Researcher: The target is a GAF domain-containing protein from Halomonadaceae: MVKGEQARLRALRQLALLDTPPEERFDRIARLAIQFFGVEAALVTLVDEDRQWFKSRQGIELTQTCRTESFCAHAIQGEGIFEIEDASQDSRFKDFVLVKAHQGIRFYAGVPMTTTNGFKVGTFCLIDSVPRRLNEQQRQVLRDLAACAEDEINRSHSKHCLDNAK

The starting nanobody, our parent, is: QVQLQESGGGLVQAGGSLRLSCAASGNISSIHAMGWYRQAPGKEREFVAGIVSPGNTDYADSVKGRFTISRDNAKNTVYLQMNSLKPEDTAVYYCAVGSLFSWRRAEKYKYWGQGTQVTVSS

In silico complex, binder last:
Amino acid sequence: MVKGEQARLRALRQLALLDTPPEERFDRIARLAIQFFGVEAALVTLVDEDRQWFKSRQGIELTQTCRTESFCAHAIQGEGIFEIEDASQDSRFKDFVLVKAHQGIRFYAGVPMTTTNGFKVGTFCLIDSVPRRLNEQQRQVLRDLAACAEDEINRSHSKHCLDNAK
Amino acid sequence: QVQLQESGGGLVQAGGSLRLSCAASGNISSIHAMGWYRQAPGKEREFVAGIVSPGNTDYADSVKGRFTISRDNAKNTVYLQMNSLKPEDTAVYYCAVGSLFSWRRAEKYKYWGQGTQVTVSS
């Protein structure tokens, strides 16, 4: 494990979100994404040491995948929107299990979510079984929804739940 | 194209066990989501269990804790271990290949086997 990765994993674990039950503060953001974009699924993902784990998973029944077959693991290495129009045509991803599957993943667009101390711990992302290309309006909406998800990962989840109950 | 062959059905007394197998052939490298459905007389086909890879499984509430789905990628075979069988488990069991996104929705499955009868006597 490289040095910067240990610090990232500590930041991720300090959020205390891994392996917790679903929460509406994340699910509502993902549901809005599905309605606006018309994609098969929208996710709030966390990239752990050996897996990506889904804090919100609207439109998909997988709870996690291994990290070595994760688009989100690539997305957190960069800045801004990481977009794949058709994963079956991308030499990095065409041989992934989830891409080679029948009606498998074709489109991915993800935005890294960053902790207050600067670590990219996961993504807000869209996936679909058909190729897509986002226009600029759609890219701006994706950034906005990702910013909302980023704010939620950086809040105390118990405080946020109490505020929403009012 | 993908061909699916189920086996392992039969007659069993309540409380007993059966193991169903589903061997996939054809364009096997493209098959990564597989599931089991069942259909009792006069009822609609219902989801039983689904698998993409070890650890990515799902089960209908009525079978959770009693049934286990597993996959042998080297043999392109999916298994359904059925324990503690009840008369209400009596049905034709179908293997299917389909979507990663909604395993519980039969319309997302393109390829289906011919089915294997499971009968659980009281």

Where do they meet?

Modeller: Mainly at target loops G59–T63 and A101–I105, helical V97 and L98, and a patch formed by E40, A41 and I127–S129. The binder's CDR3 supplies most contacts. Numbering is sequential along each chain, without an antibody scheme. Every structure and effect on binding here comes from computation, not experiment.

Researcher: Binder S30 shares a backbone hydrogen bond with target H102, S102 grazes G59 and E61, and R104 rests against E61. Does the S30E, S102N, R104G mutant bind more tightly than the parent?

Modeller: No, less tightly, by prediction. It has no reliable pose, so contacts cannot explain why.

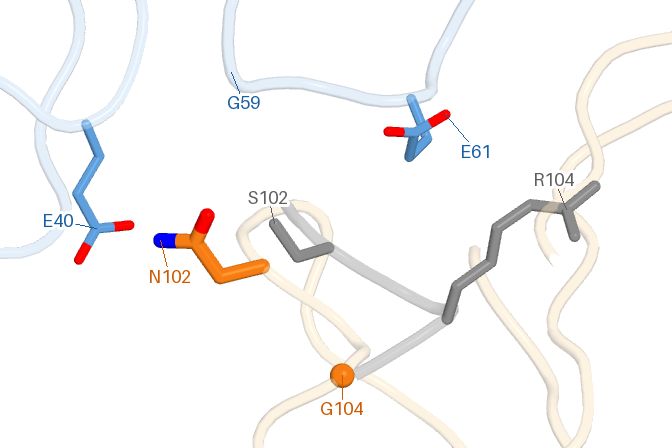
S102N and R104G near target E40, G59 and E61, with old side chains gray, new ones orange and target residues blue. Throughout, dashed lines are the polar contacts of just the one model drawn; the description keeps to bonds found in a majority of the models.

Researcher: Rate G98P, L100R and S102I. Binder G98 skims target H102, L100 touches L98 and A101, and S102 brushes G59 and E61.

Modeller: Harmful, the prediction says, with no dependable pose. Proline may distort CDR3, or arginine may suit the hydrophobic patch poorly.

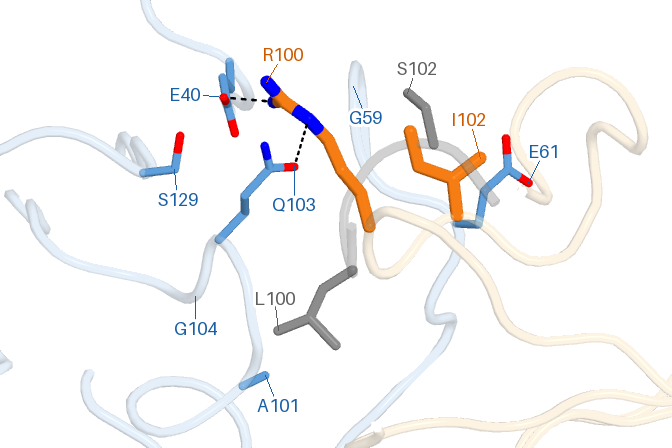
L100R and S102I near target G59, E61 and A101.

Researcher: Does N56F, L100S, W103I outperform the parent? Binder N56 meets target L62, L100 meets L98 and A101, and W103 covers E61 and L62.

Modeller: No, it is predicted to underperform, and its placement is uncertain. Shrinking two CDR3 side chains may sacrifice hydrophobic packing.

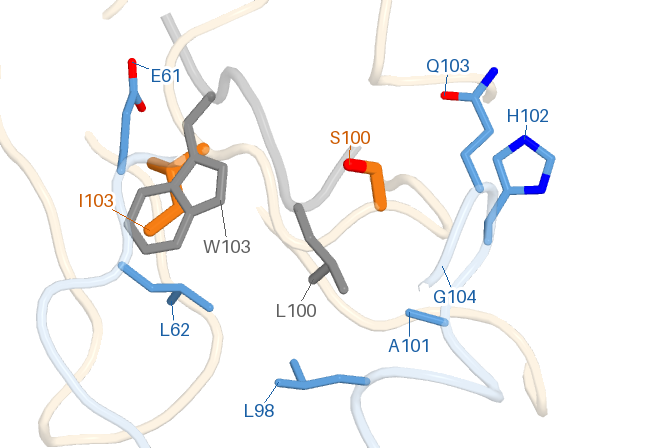
L100S and W103I, overlaid on the parent's pose, near target E61, L62 and L98.

Researcher: Binder F101 sits against target E40, A41, I60 and I127–S129, and K110 against H102. Do F101W and K110F make it less sticky?

Modeller: No, about equally sticky in the model, so the parent stays. W101 reaches target I105 and hydrogen-bonds to the Q103 backbone, while F110 keeps H102. Losses elsewhere, including binder S30's hydrogen bond, may offset the gains.

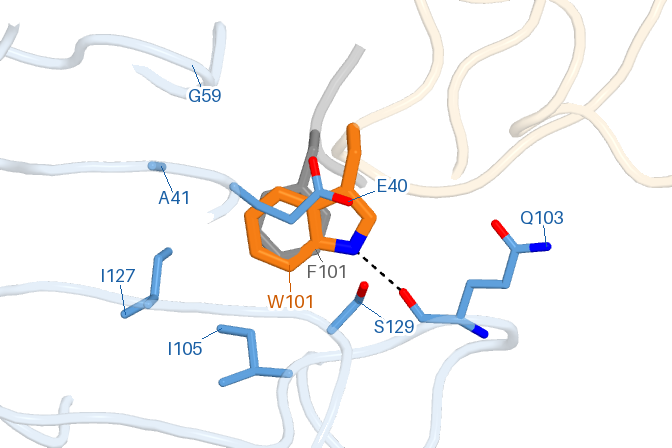
F101W among target E40, Q103, I105 and I127.

Researcher: Do S30A, N56T and R104Y tighten binding? The old residues contact target H102, L62 and E61, respectively.

Modeller: No, predicted binding weakens. Without a trustworthy pose, the cause stays open.

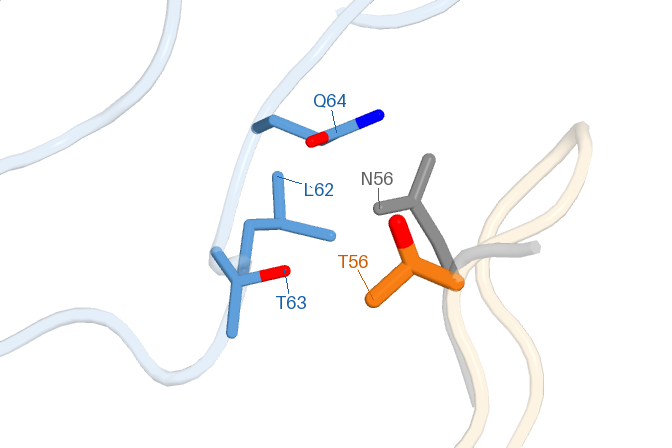
N56T, overlaid on the parent's pose, near target L62, T63 and Q64.

Researcher: Rate W103V with K108R. Binder W103 lies on target E61 and L62, and K108 forms a salt bridge with E40.

Modeller: Most likely harmful, as computed, and no clear pose emerges. Arginine keeps the charge, so altered shape or lost tryptophan packing may matter.

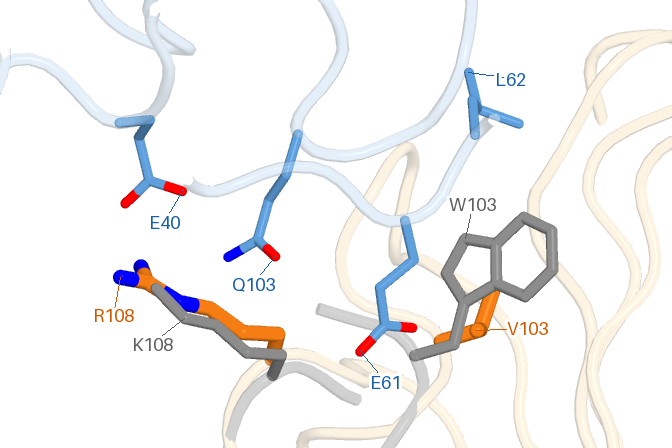
K108R and W103V, overlaid on the parent's pose, near target E40, E61 and L62.

Researcher: Binder D58 lies near the similarly charged target E61, and F101 occupies the I127 patch. Does D58N with F101L outperform the parent?

Modeller: No, it underperforms in the prediction, without a settled pose. Removing repulsion should help, so I suspect the loss of the aromatic ring.

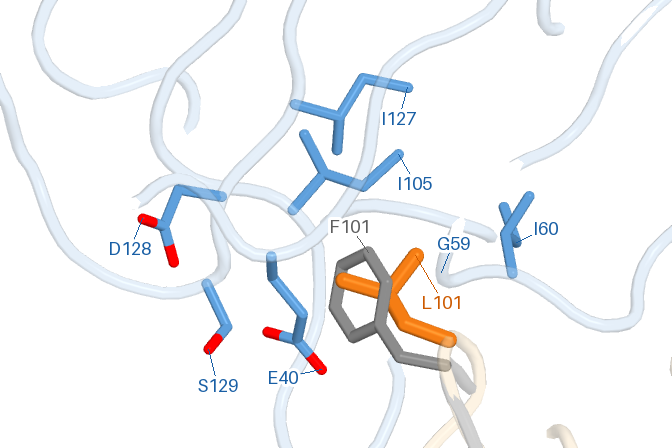
F101L among target E40, I60 and I127.

Researcher: D58S and R104K both alter neighbours of target E61. Is this mutant less sticky?

Modeller: No, it is modelled as about equally sticky, and neither edit is kept. S58 only grazes E61, and K104 has no lasting contact. Neither the repulsion nor the arginine seems decisive, though their effects could cancel.

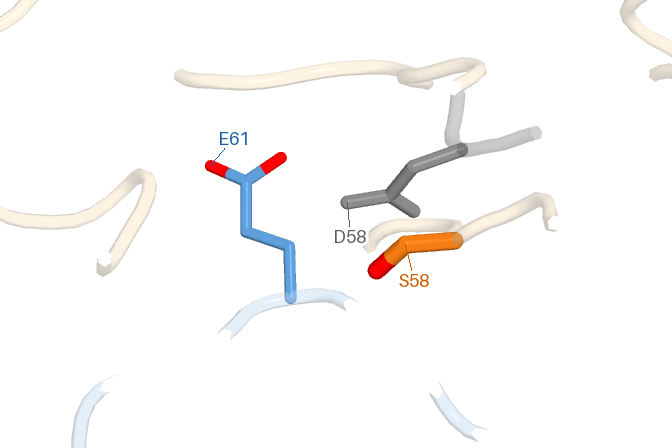
D58S beside target E61.

Researcher: Does L100F with K110F bind more tightly? Binder L100 touches target L98 and A101, and K110 touches H102.

Modeller: Yes, more tightly, by prediction, and it becomes the parent. F100 nestles among target I60, L62, L98, G104 and I105, with a backbone hydrogen bond to E61. F110 touches H102 and Q103. Binder I31 gains target V97 and L98, and N56 bonds to E61's backbone, though S30's bond goes. K110F also appeared in a neutral mutant, so F100 filling a hydrophobic hollow is the likelier cause.

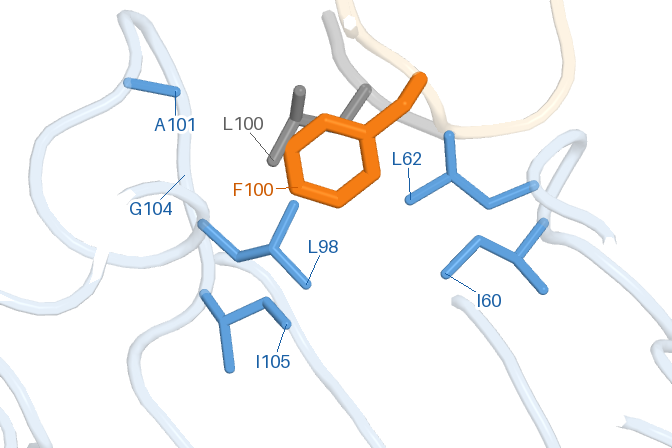
L100F among target I60, L62, L98 and I105.

Researcher: Rate K108R with F110D. Binder K108 pairs with target E40, and F110 lies against H102 and Q103.

Modeller: Harmful, according to the model. R108 keeps the salt bridge and D110 hydrogen-bonds to H102, but D110 misses Q103 and binder N56 loses its bond. A polar contact may not repay the lost ring.

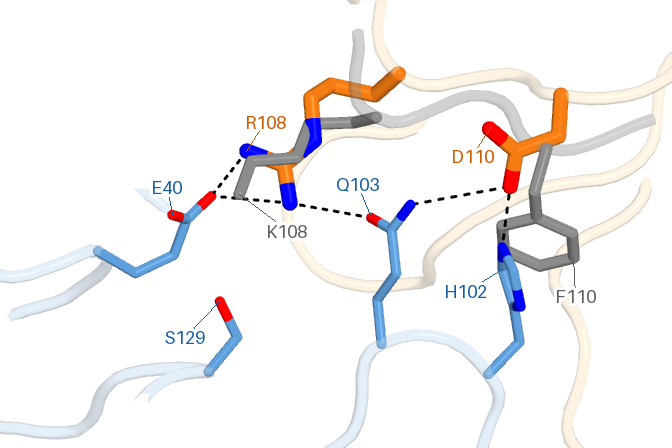
F110D and K108R near target E40, H102 and Q103.

Researcher: Does I31V with F110T outperform the parent? Binder I31 touches target V97 and L98, and F110 touches H102 and Q103.

Modeller: No, it is expected to underperform. V31 keeps both contacts. T110 bonds to H102 but misses Q103, and binder N56's bond again disappears. That suggests the ring at 110 matters.

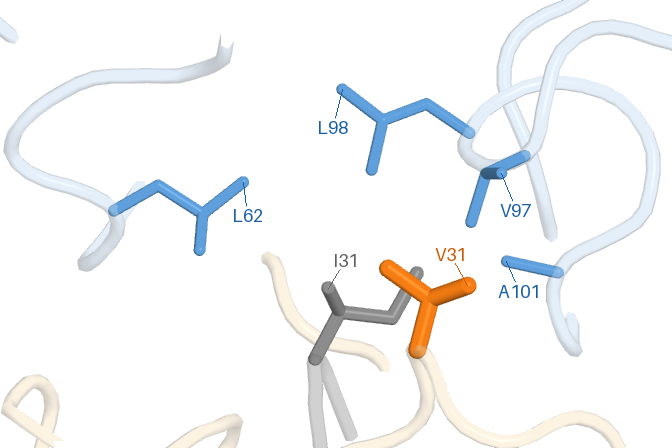
I31V beside target V97 and L98.

Researcher: K108F and F110I replace the partners of target E40 and of H102 and Q103. Does the binder become less sticky?

Modeller: Yes, far less sticky in the prediction, with no credible pose. Phenylalanine cannot form the E40 salt bridge, which plausibly compounds losing the ring at 110.

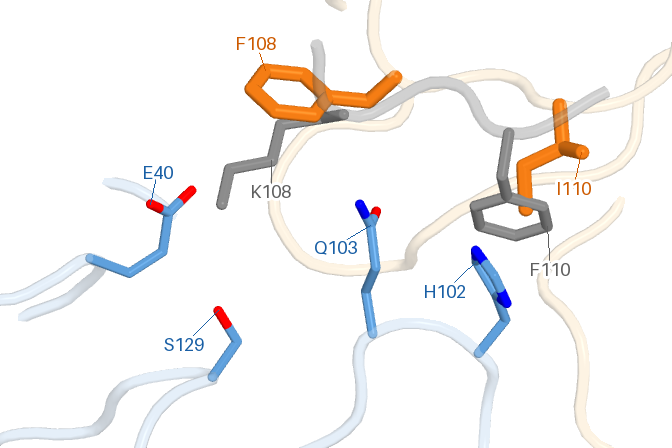
K108F and F110I near target E40, H102 and Q103.

Researcher: Binder S99 brushes target Q103, F100 fills the hollow, and F101 meets E40, A41, I127 and S129. Does S99Q, F100D, F101L bind more tightly?

Modeller: No, predicted binding is far weaker, and the pose is unresolved. Placing a charge in the hydrophobic hollow while removing both rings is probably costly.

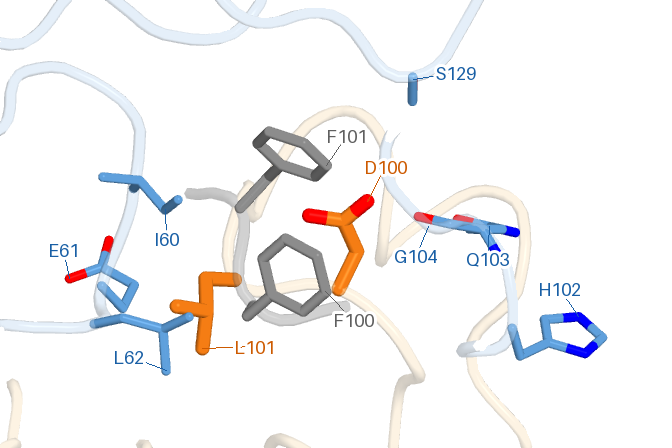
F100D and F101L, overlaid on the parent's pose, near target I60, L62 and S129.

Researcher: Rate F100I, F101Y and F110L. These phenylalanines contact the target's hollow, its I127 patch, and H102 with Q103, respectively.

Modeller: Most likely harmful, as modelled. The pose shifts: I100 retains only target L98, Y101 takes over the backbone bond to E61, and L110 keeps only H102. Branched isoleucine may fill the hollow poorly, though no edit is isolated.

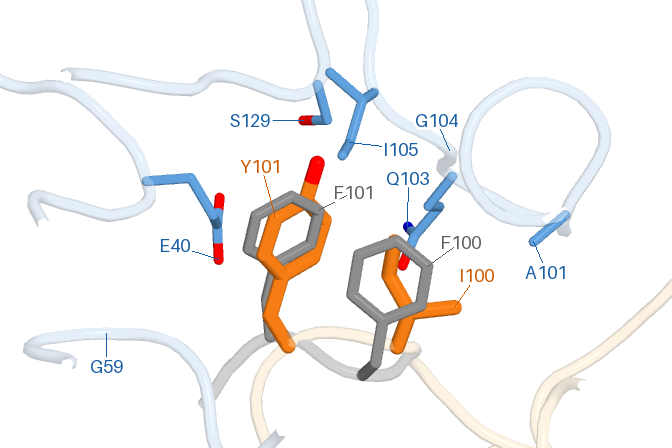
F100I and F101Y near target E40, G104, I105 and S129.

Researcher: Does V52L with F101W outperform the parent? Binder V52 touches target L62, and F101 touches E40, A41, I127 and S129.

Modeller: Yes, it is predicted to outperform, and both edits carry forward. L52 still meets L62. W101 adds target I60, I105 and D128, plus a hydrogen bond to Q103's backbone. The larger ring and its NH donor seem well suited here, but F101W was earlier part of a neutral mutant, so its value may depend on binder F100 or L52.

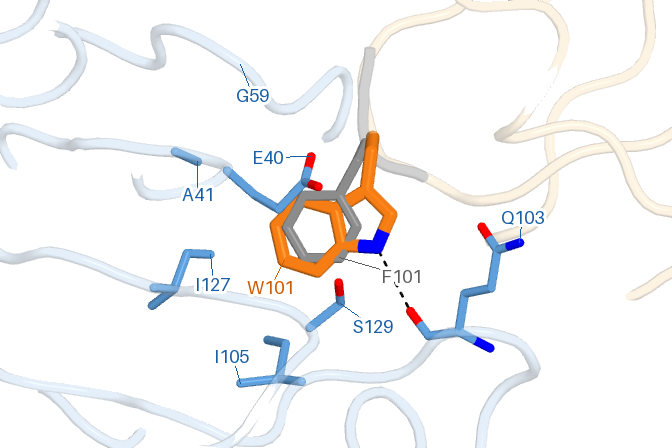
F101W among target A41, Q103, I105 and I127.

Researcher: Binder G55 has no stable contact, N56 bonds to target E61's backbone, and W103 touches E61 and bonds to it through its own backbone. Is G55R, N56S, W103V less sticky?

Modeller: No, it is computed to be stickier and becomes the parent. R55 skims target R57 and T63, S56 keeps the bond, and V103 touches E61 without bonding. Binder L52 also gains E61. These modest changes do not clearly explain the improvement.

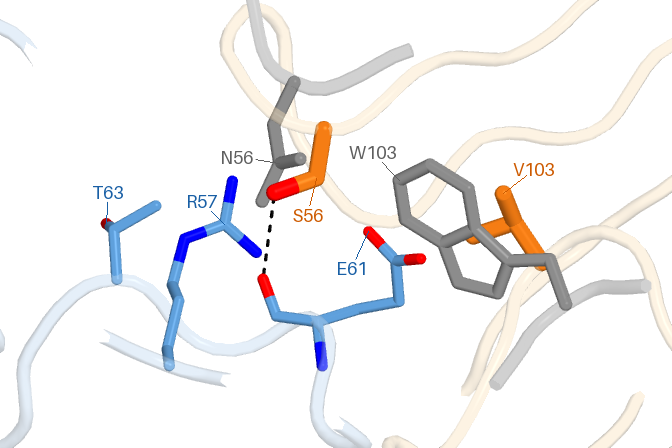
N56S and W103V near target R57, E61 and T63.

Researcher: Which design is best overall?

Modeller: That mutant, with a confident pose and far better predicted binding than the start. It carries V52L, G55R, N56S, L100F, F101W, W103V and K110F: QVQLQESGGGLVQAGGSLRLSCAASGNISSIHAMGWYRQAPGKEREFVAGILSPRSTDYADSVKGRFTISRDNAKNTVYLQMNSLKPEDTAVYYCAVGSFWSVRRAEKYFYWGQGTQVTVSS

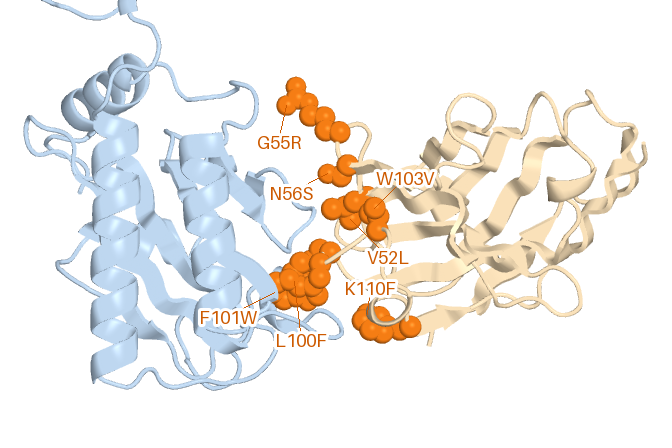
The final complex, with the target pale blue, the binder pale orange and side chains changed from the start as orange spheres.

Researcher: What does this target want from a binder?

Modeller: The predictions favor an aromatic CDR3: F100 in the hollow lined by target I60, L62, L98 and I105, W101 on the I127 patch and bonded to Q103's backbone, and F110 against H102. They also favor positive charge near target E40, which binder K108 and R105 both bridge in the final model. Around this core, the binder's aliphatic I31 and L52 cover target V97, L98 and L62, while small, polar S56 bonds to E61's backbone. Position 103 need not stay bulky in this setting.

They disfavor mutants with charged or smaller residues at 100, leucine at 101, non-aromatic replacements for F110, or no positive charge at 108. Because the edits come in groups, each single-position preference remains an inference.